# Mutational analysis of an antibody Fv against an RBP11-like protein

The target was the DNA-directed RNA polymerase RBP11-like dimerisation domain-containing protein from Enterocytozoonidae: MEQINEFRKIEIFKELCGSNSIDVKLNGEGHTAASVITERLVDMTEFAAYKIAHPTDSFVTIRIKTNENPIATFKKCVKSIVYDLNDLMEQVKNGC

The starting Fv was: VH: QVQLQESGAEVMKPGASVKISCKATGYTFTGNNMEWVKQRPGHGLEWIGEIYIPNGRAYYNEKFKGKATFTADTSSNTAYMQLSSLTSEDSAVYYCAREGEGMDYWGQGTTLTVSS VL: DIELTQSPATLSVTPGDSVSLSCRASQSIELFLHWYQQKSHESPRLLIKYVDDRASGIPSRFSGSGSGTDFTLSINSVETEDFGMYFCQQDFLHPYTFGGGTKLEIK

Folding the sequences together gives this model.
């Protein structure tokens, strides 16, 4: 019986020098998702930027540096984007 | 000093509704989501859902859709959970908890007893 | 739903023993795993956030480790105030879920 390896959408990598900085790999994403997330992250962090190391890569890497817990900051950012988009979608459904 | 103060214990009849309050002090109320958790002996801890305070939007565990309703009042820094159509299965301790890095502060718990 | 399986269900020890509690996730939750302590008749208290980050005021005898699907809470030299229930919890995806708990009791 063949086993199907699980696809990991999000992978988090800590820097060697502690919890101030992480790299977040978003598999199957590119400039669209990364720019939306990074644009909000820069207002919440000391540093946030993304890259696609090679043009043919099917993933993007976001680097986050903050004085707070960077994992928590990333989650708060993504969660706020999702919740704000859901609210916008409800407003569009109700408008004419 | 962050504190979450829940309303007092309730004894209710089947079919009734109850509204549990959770007053937050010691932090900016709109800066964190509020979580609601149910605990019964033998069933452990169950996440009921959360409310995103800035816009009041609630997100429910599928198991509690139609049972629980979350609201919040930013003028009084108070979150609410209403439980409707009560049955004996709703007898439990209910917690509010602030979402920070994990659920970092918890209310003292509200004991709900539903009996005929 | 992401299922968290805690083992053992009960752990009987003598004060001074060192112990490890296991939490296994049904799928990867990366580092979005937290540990809580609940003593009899009390609310849960956050012990460890994001696998290995002790919450404010938590003694250094508590530590966490793991990643992906396998996580461990370690208590070095258990003290009498440590007896009670321990829960793991994930907040990677909705619905958030808790493990079934490990009861730490005196032998």
């Amino acid at each position: 019986m063949e086993q199907i390896n699980e696809f990991r959408k999000i992978e988090i990598f800590k820097e060697l020098c502690g919890s101030n900085s992480i790299d977040v790999k978003l598999n199957g994403e590119g400039h669209t998702a990364a720019s939306v997330i990074t644009e909000r992250l820069v207002d919440m962090t000391e540093f946030a930027a993304y890259k696609i190391a090679h043009p043919t890569d099917s993933f993007v890497t976001i680097r986050i540096k903050t004085n707070e817990n960077p994992i928590a900051t990333f989650k708060k950012c993504v969660k706020s984007i999702v919740y704000d988009l859901n609210d916008l979608m409800e407003q569009v459904k109700n408008g004419c | 000093q962050v504190q979450l103060q829940e309303s007092g214990a309730e004894v209710m009849k089947p079919g009734a509704s109850v509204k549990i309050s959770c007053k937050a002090t010691g932090y900016t109320f709109t800066g964190n989501n509020m979580e609601w958790v149910k605990q019964r002996p033998g069933h452990g801890l169950e996440w009921i859902g959360e409310i995103y305070i800035p816009n009041g939007r609630a997100y429910y565990n599928e198991k509690f859709k139609g049972k629980a309703t979350f609201t919040a009042d930013t003028s009084s820094n108070t979150a609410y959970m209403q439980l409707s159509s009560l049955t004996s299965e709703d007898s439990a301790v209910y917690y509010c908890a602030r979402e920070g890095e994990g659920m970092d502060y918890w209310g003292q718990g509200t004991t709900l007893t539903v009996s005929s | 739903d992401i299922e968290l399986t805690q083992s053992p269900a009960t752990l009987s020890v003598t004060p001074g023993d060192s112990v490890s509690l296991s939490c296994r996730a049904s799928q990867s939750i990366e580092l979005f795993l937290h540990w809580y302590q609940q003593k009899s008749h009390e609310s849960p208290r956050l012990l460890i956030k994001y696998v290995d980050d002790r919450a404010s005021g938590i003694p250094s005898r508590f530590s966490g480790s793991g990643s992906g699907t396998d996580f461990t809470l370690s208590i070095n030299s258990v003290e009498t105030e440590d007896f009670g229930m321990y829960f793991c919890q994930q907040d990677f995806l909705h619905p958030y879920t808790f493990g079934g708990g490990t009861k730490l009791e005196i032998k």

The site comprised helical residues between Ile71 and Glu90, strand residues between Ile10 and Lys14, and the loop residues Arg8, Glu68 and Asn69. Binder residues are labelled VH or VL and numbered sequentially along each chain; unlabelled residues are the target's. All structures and binding outcomes were computed, not measured. Each step mutated the template, the best design so far.

## 1. VL Glu30→Lys, Phe32→Ser and Tyr50→Phe

These mutations were expected to reduce affinity sharply. In the template, VL Glu30 formed a salt bridge with Arg8, while VL Phe32 and VL Tyr50 lay against Ile71. The variant could not be placed reliably, but charge repulsion and lost hydrophobic contact were plausible causes.

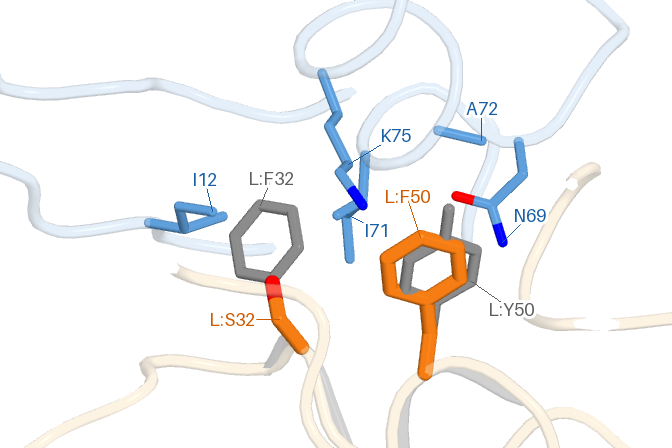
VL Tyr50→Phe and Phe32→Ser overlaid on the template pose near Ile12, Ile71 and Lys75, with old side chains gray, new ones orange and target residues blue. Each close-up shows one of several predicted models, with close polar atoms joined by dashes; the discussion ignores those that don't recur across predictions.

## 2. VH Asn33→Ile; VL Glu30→Gln and His94→Phe

The predicted effect was strongly positive, and the variant became the template. Two marginal positions gained contacts: VH Ile33 rested against Lys79, and VL Phe94 met Ile4 and made a backbone hydrogen bond with Asn5. VL Gln30 lost the Arg8 salt bridge but hydrogen-bonded to the Ile10 and Ile12 backbone. Added packing probably helped, although no mutation was isolated.

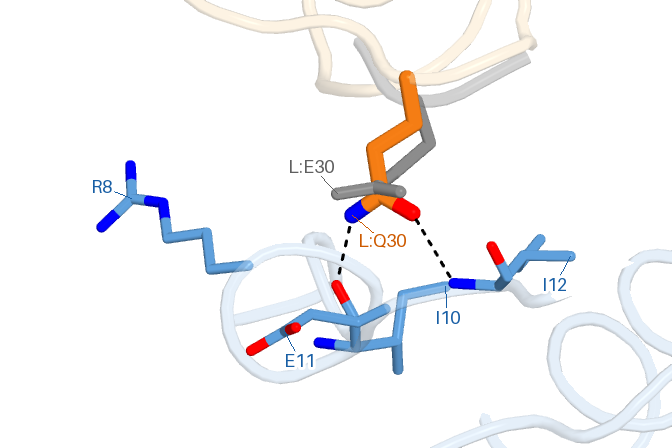
VL Glu30→Gln beside Arg8, Ile10, Glu11 and Ile12.

## 3. VH Ala58→Thr; VL Gln30→Glu

This pair was expected to enhance affinity and was carried forward. VH position 58 still only grazed Tyr83. The restored VL Glu30 lay along Ile10 and Glu11 and kept the Ile12 hydrogen bond, without regaining the Arg8 salt bridge. The contacts did not clearly explain the gain.

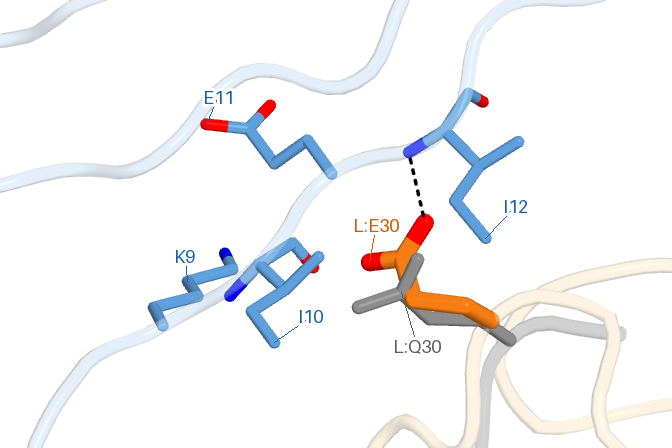
VL Gln30→Glu beside Ile10, Glu11 and Ile12.

## 4. VH Arg57→Phe; VL Val51→Ala and Phe94→Val

A large reduction in affinity was predicted. VH Phe57 retained Tyr83 and Asn86 but lost Asp87 and Glu90, acidic residues better suited to a polar partner. The smaller VL Val94 gave up Ile4 and Asn5, while VL position 51 had no stable contact in either form.

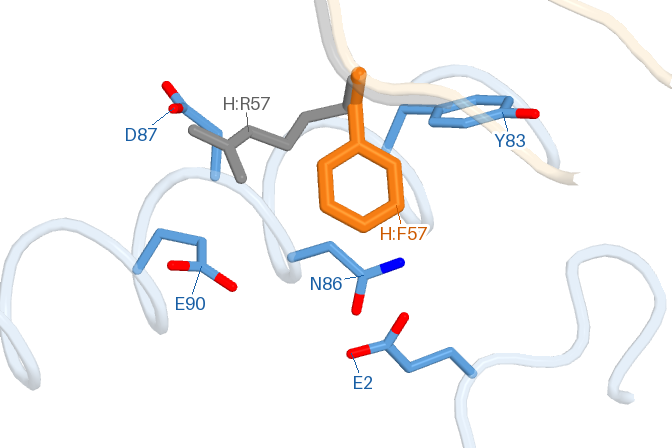
VH Arg57→Phe near Tyr83, Asn86, Asp87 and Glu90.

## 5. VH Tyr52→Arg and Thr58→Lys

Here the predicted effect was strongly negative. VH Tyr52 had rested on Ser80 and Tyr83, whereas VH Thr58 was peripheral. No dependable pose emerged, so the suggestion that a flexible cation replaced the ring poorly remained an inference.

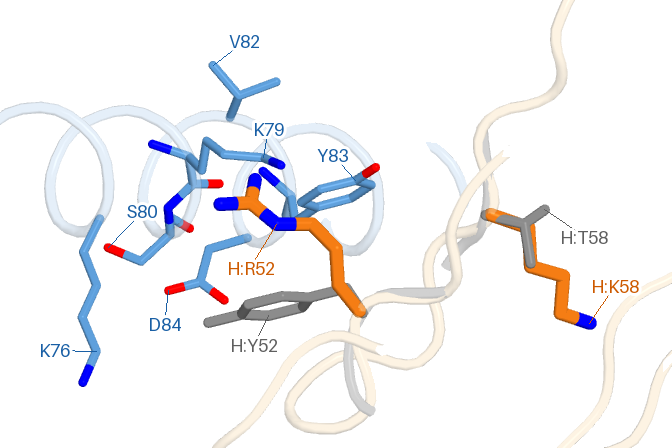
VH Tyr52→Arg and Thr58→Lys overlaid on the template pose near Lys79, Ser80 and Tyr83.

## 6. VH Pro54→Lys and Arg57→Asn; VL Glu30→Gln

The combination was expected to reduce affinity. VH Lys54 gained a salt bridge with Asp84, but the short VH Asn57 reached only Tyr83, and VL Gln30 exchanged packing along the strand for another backbone hydrogen bond. The losses apparently outweighed the new ion pair.

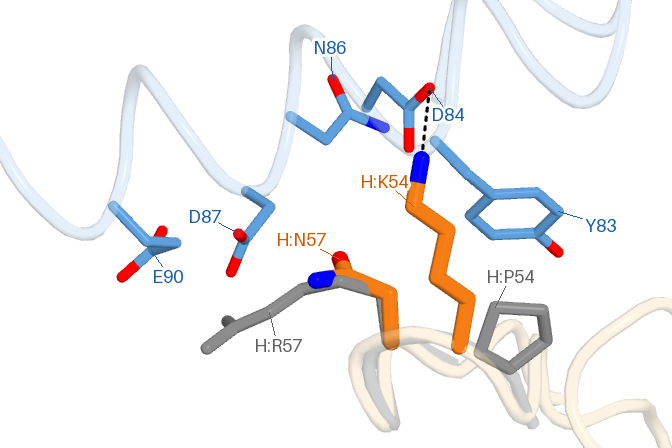
VH Arg57→Asn and Pro54→Lys near Tyr83, Asp84, Asp87 and Glu90.

## 7. VH Tyr52→Lys; VL Tyr50→Thr and Asp53→Ser

Predicted affinity fell steeply. The mutations removed the VH ring at Ser80 and Tyr83, the VL ring covering Asn69, Ile71 and Ala72, and a hydrogen-bond partner of Asn69. Both chains may have lost support, although the new contacts could not be modelled with confidence.

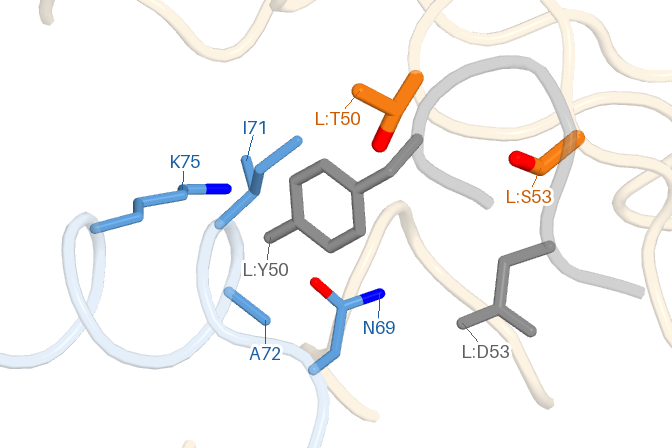
VL Tyr50→Thr and Asp53→Ser near Asn69, Ile71 and Ala72.

## 8. VH Arg57→His and Glu101→Ser

The predicted effect was roughly neutral, and the template was kept. VH His57 preserved arginine's contacts and hydrogen-bonded to Asp87. VH Ser101 removed a negative charge near Glu68 but loosened the contact with Ala72, changes that may have cancelled.

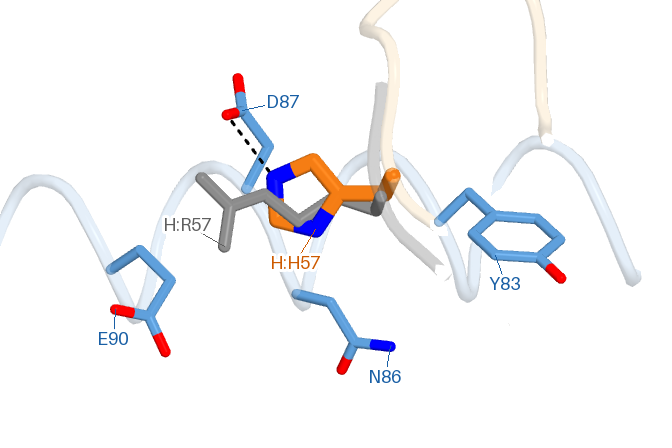
VH Arg57→His beside Tyr83, Asn86, Asp87 and Glu90.

## 9. VH Asn55→Met; VL Asp91→Lys and Phe94→Trp

This step was expected to reduce affinity greatly. VH Asn55 had hydrogen-bonded to the Tyr83 backbone, VL Asp91 had paired with Lys75, and VL Phe94 had contacted Ile4 and Asn5. Repulsion between VL Lys91 and Lys75 was a likely contributor, but no reliable complex was obtained.

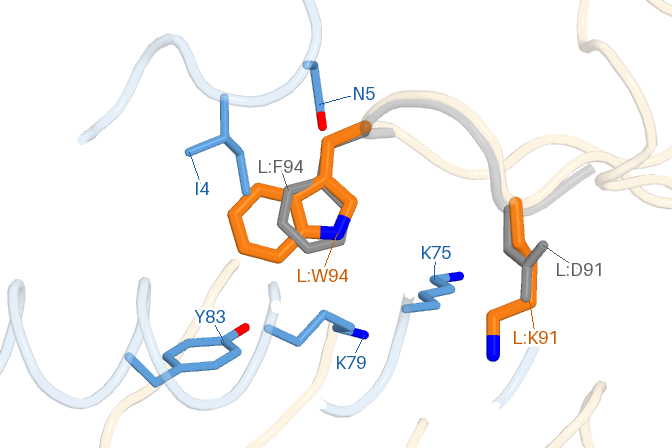
VL Phe94→Trp and Asp91→Lys overlaid on the template pose near Ile4, Asn5, Lys75 and Lys79.

## 10. VH Thr58→Gly; VL Glu30→Gln and Phe94→His

These changes had a strongly negative predicted effect. VL His94 left Ile4 and Asn5 and merely brushed Lys79 and Tyr83, while VL Gln30 stayed on the strand. VH Gly58 lost a faint contact with Tyr83. Disengagement at VL position 94 and glycine's flexibility could both have contributed.

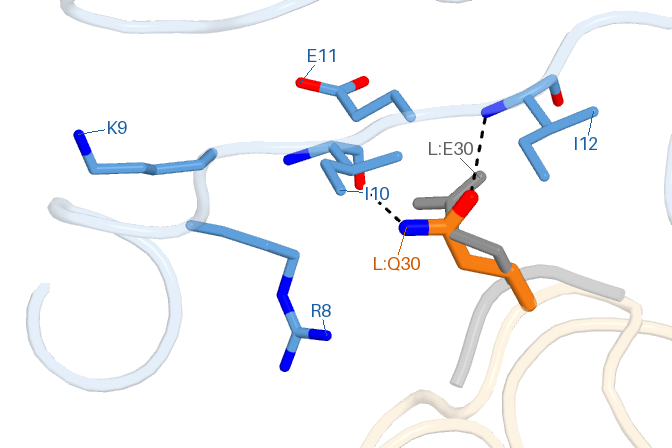
VL Glu30→Gln near Arg8, Ile10, Glu11 and Ile12.

## 11. VH Arg57→Gln and Thr58→Ile; VL Phe94→Glu

The three mutations were expected to enhance affinity, and all entered the template. VH Gln57 still lay along Tyr83, Asn86 and Asp87 and hydrogen-bonded to Glu90; VH Ile58 remained peripheral. VL Glu94 traded Ile4 and Asn5 for a salt bridge with Lys79, suggesting that this position could work through either packing or charge pairing.

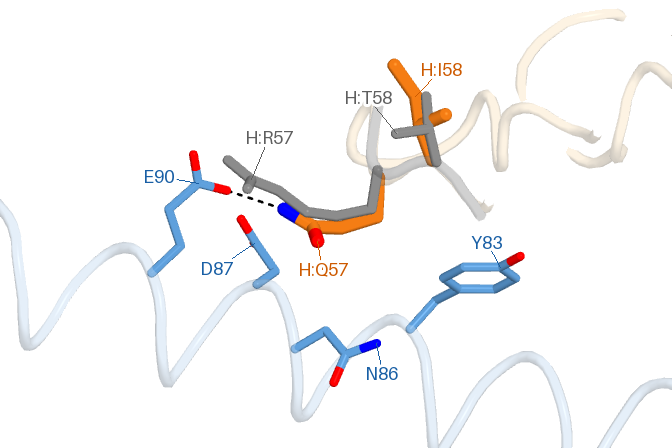
VH Arg57→Gln and Thr58→Ile beside Tyr83, Asn86, Asp87 and Glu90.

## 12. VL Tyr50→Asp and Phe92→Leu

The predicted effect was negative. VL Asp50 kept Ile71 and hydrogen-bonded to Asn69 but lost Ala72, and VL Asp53 lost its own bond to Asn69. VL position 92 remained marginal. A small carboxylate probably covered this partly hydrophobic patch less well than the ring.

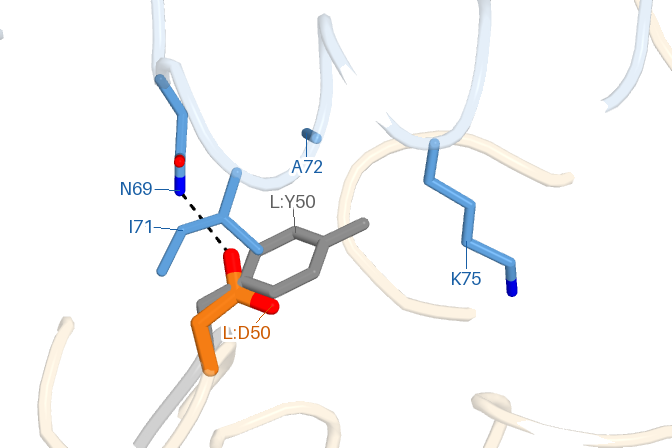
VL Tyr50→Asp beside Asn69, Ile71 and Ala72.

## 13. VH Tyr52→Phe; VL Leu31→His and Phe32→Tyr

Affinity was expected to drop substantially. VH Tyr52 had contacted Ser80 and Tyr83, while VL Leu31 and VL Phe32 both met Ile12 and Ile71. Added polarity beside these isoleucines, or loss of the VH hydroxyl, might have been responsible; the variant's pose was too uncertain to tell.

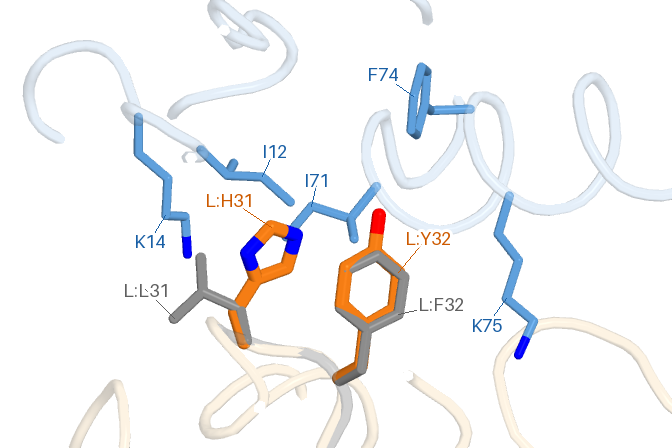
VL Phe32→Tyr and Leu31→His overlaid on the template pose near Ile12, Lys14, Ile71 and Lys75.

## 14. VH Gly31→Asn and Gln57→Ala; VL Phe32→Ile

This set was expected to reduce affinity. VH Ala57 retained only Tyr83, and VL Ile32 kept Ile71 and Lys75 but lost Ile12. VH position 31 made no lasting contact before or after, so shorter reach at the other two positions was the likelier explanation.

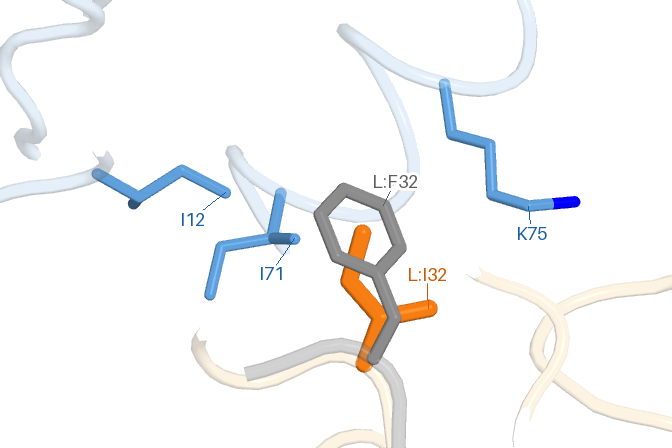
VL Phe32→Ile beside Ile12, Ile71 and Lys75.

## 15. VH Thr28→Asn and Gln57→Ser; VL Glu30→Gly

The predicted effect was markedly negative. VL Gly30 lost the strand contacts and the Arg8 salt bridge, which had reappeared in this template. VH Ser57 touched only Tyr83, and VH position 28 stayed off the interface. The two truncations probably compounded each other.

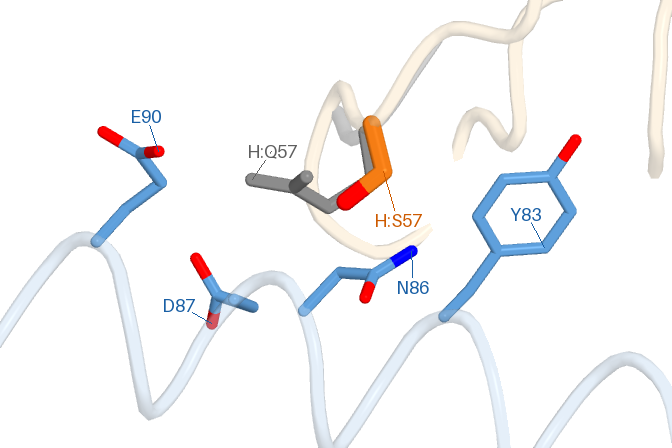
VH Gln57→Ser near Tyr83, Asn86, Asp87 and Glu90.

## The resulting design and the target's preferences

The best design arose in step 11: VH: QVQLQESGAEVMKPGASVKISCKATGYTFTGNIMEWVKQRPGHGLEWIGEIYIPNGQIYYNEKFKGKATFTADTSSNTAYMQLSSLTSEDSAVYYCAREGEGMDYWGQGTTLTVSS VL: DIELTQSPATLSVTPGDSVSLSCRASQSIELFLHWYQQKSHESPRLLIKYVDDRASGIPSRFSGSGSGTDFTLSINSVETEDFGMYFCQQDFLEPYTFGGGTKLEIK

It differed from the start by VH Asn33→Ile, Arg57→Gln and Ala58→Ile, and by VL His94→Glu. Its interface was modelled with confidence, and its predicted affinity was greatly enhanced.

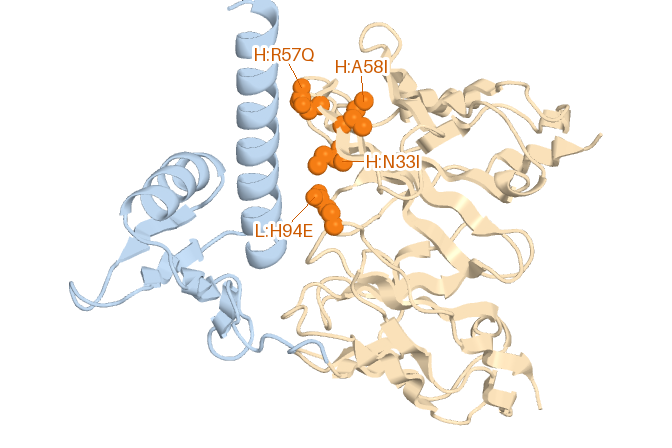
The final complex, with the target pale blue, the binder pale orange and side chains differing from the start as orange spheres.

Because mutations came in groups, preferences at single positions remained inferences. The predictions favored carboxylates facing the central lysines: VL Asp91 at Lys75, and VH Glu50 and VL Glu94 at Lys79, supported by hydrogen bonds from VL Tyr96 and packing from VH Ile33. Phenylalanine at VL position 94 offered an alternative through Ile4 and Asn5.

Around Ile12 and Ile71, they favored the hydrophobic surfaces of VL Leu31, Phe32 and Tyr50, with VL Glu30 along the strand. Near Tyr83, they favored VH Tyr52 and a polar side chain at VH position 57 able to reach Asp87 and Glu90, as glutamine, arginine and histidine did.

The predictions disfavored variants with short or nonpolar residues at VH position 57, smaller or more polar residues over Ile71, or positive charges at VH position 52 and VL positions 30 and 91.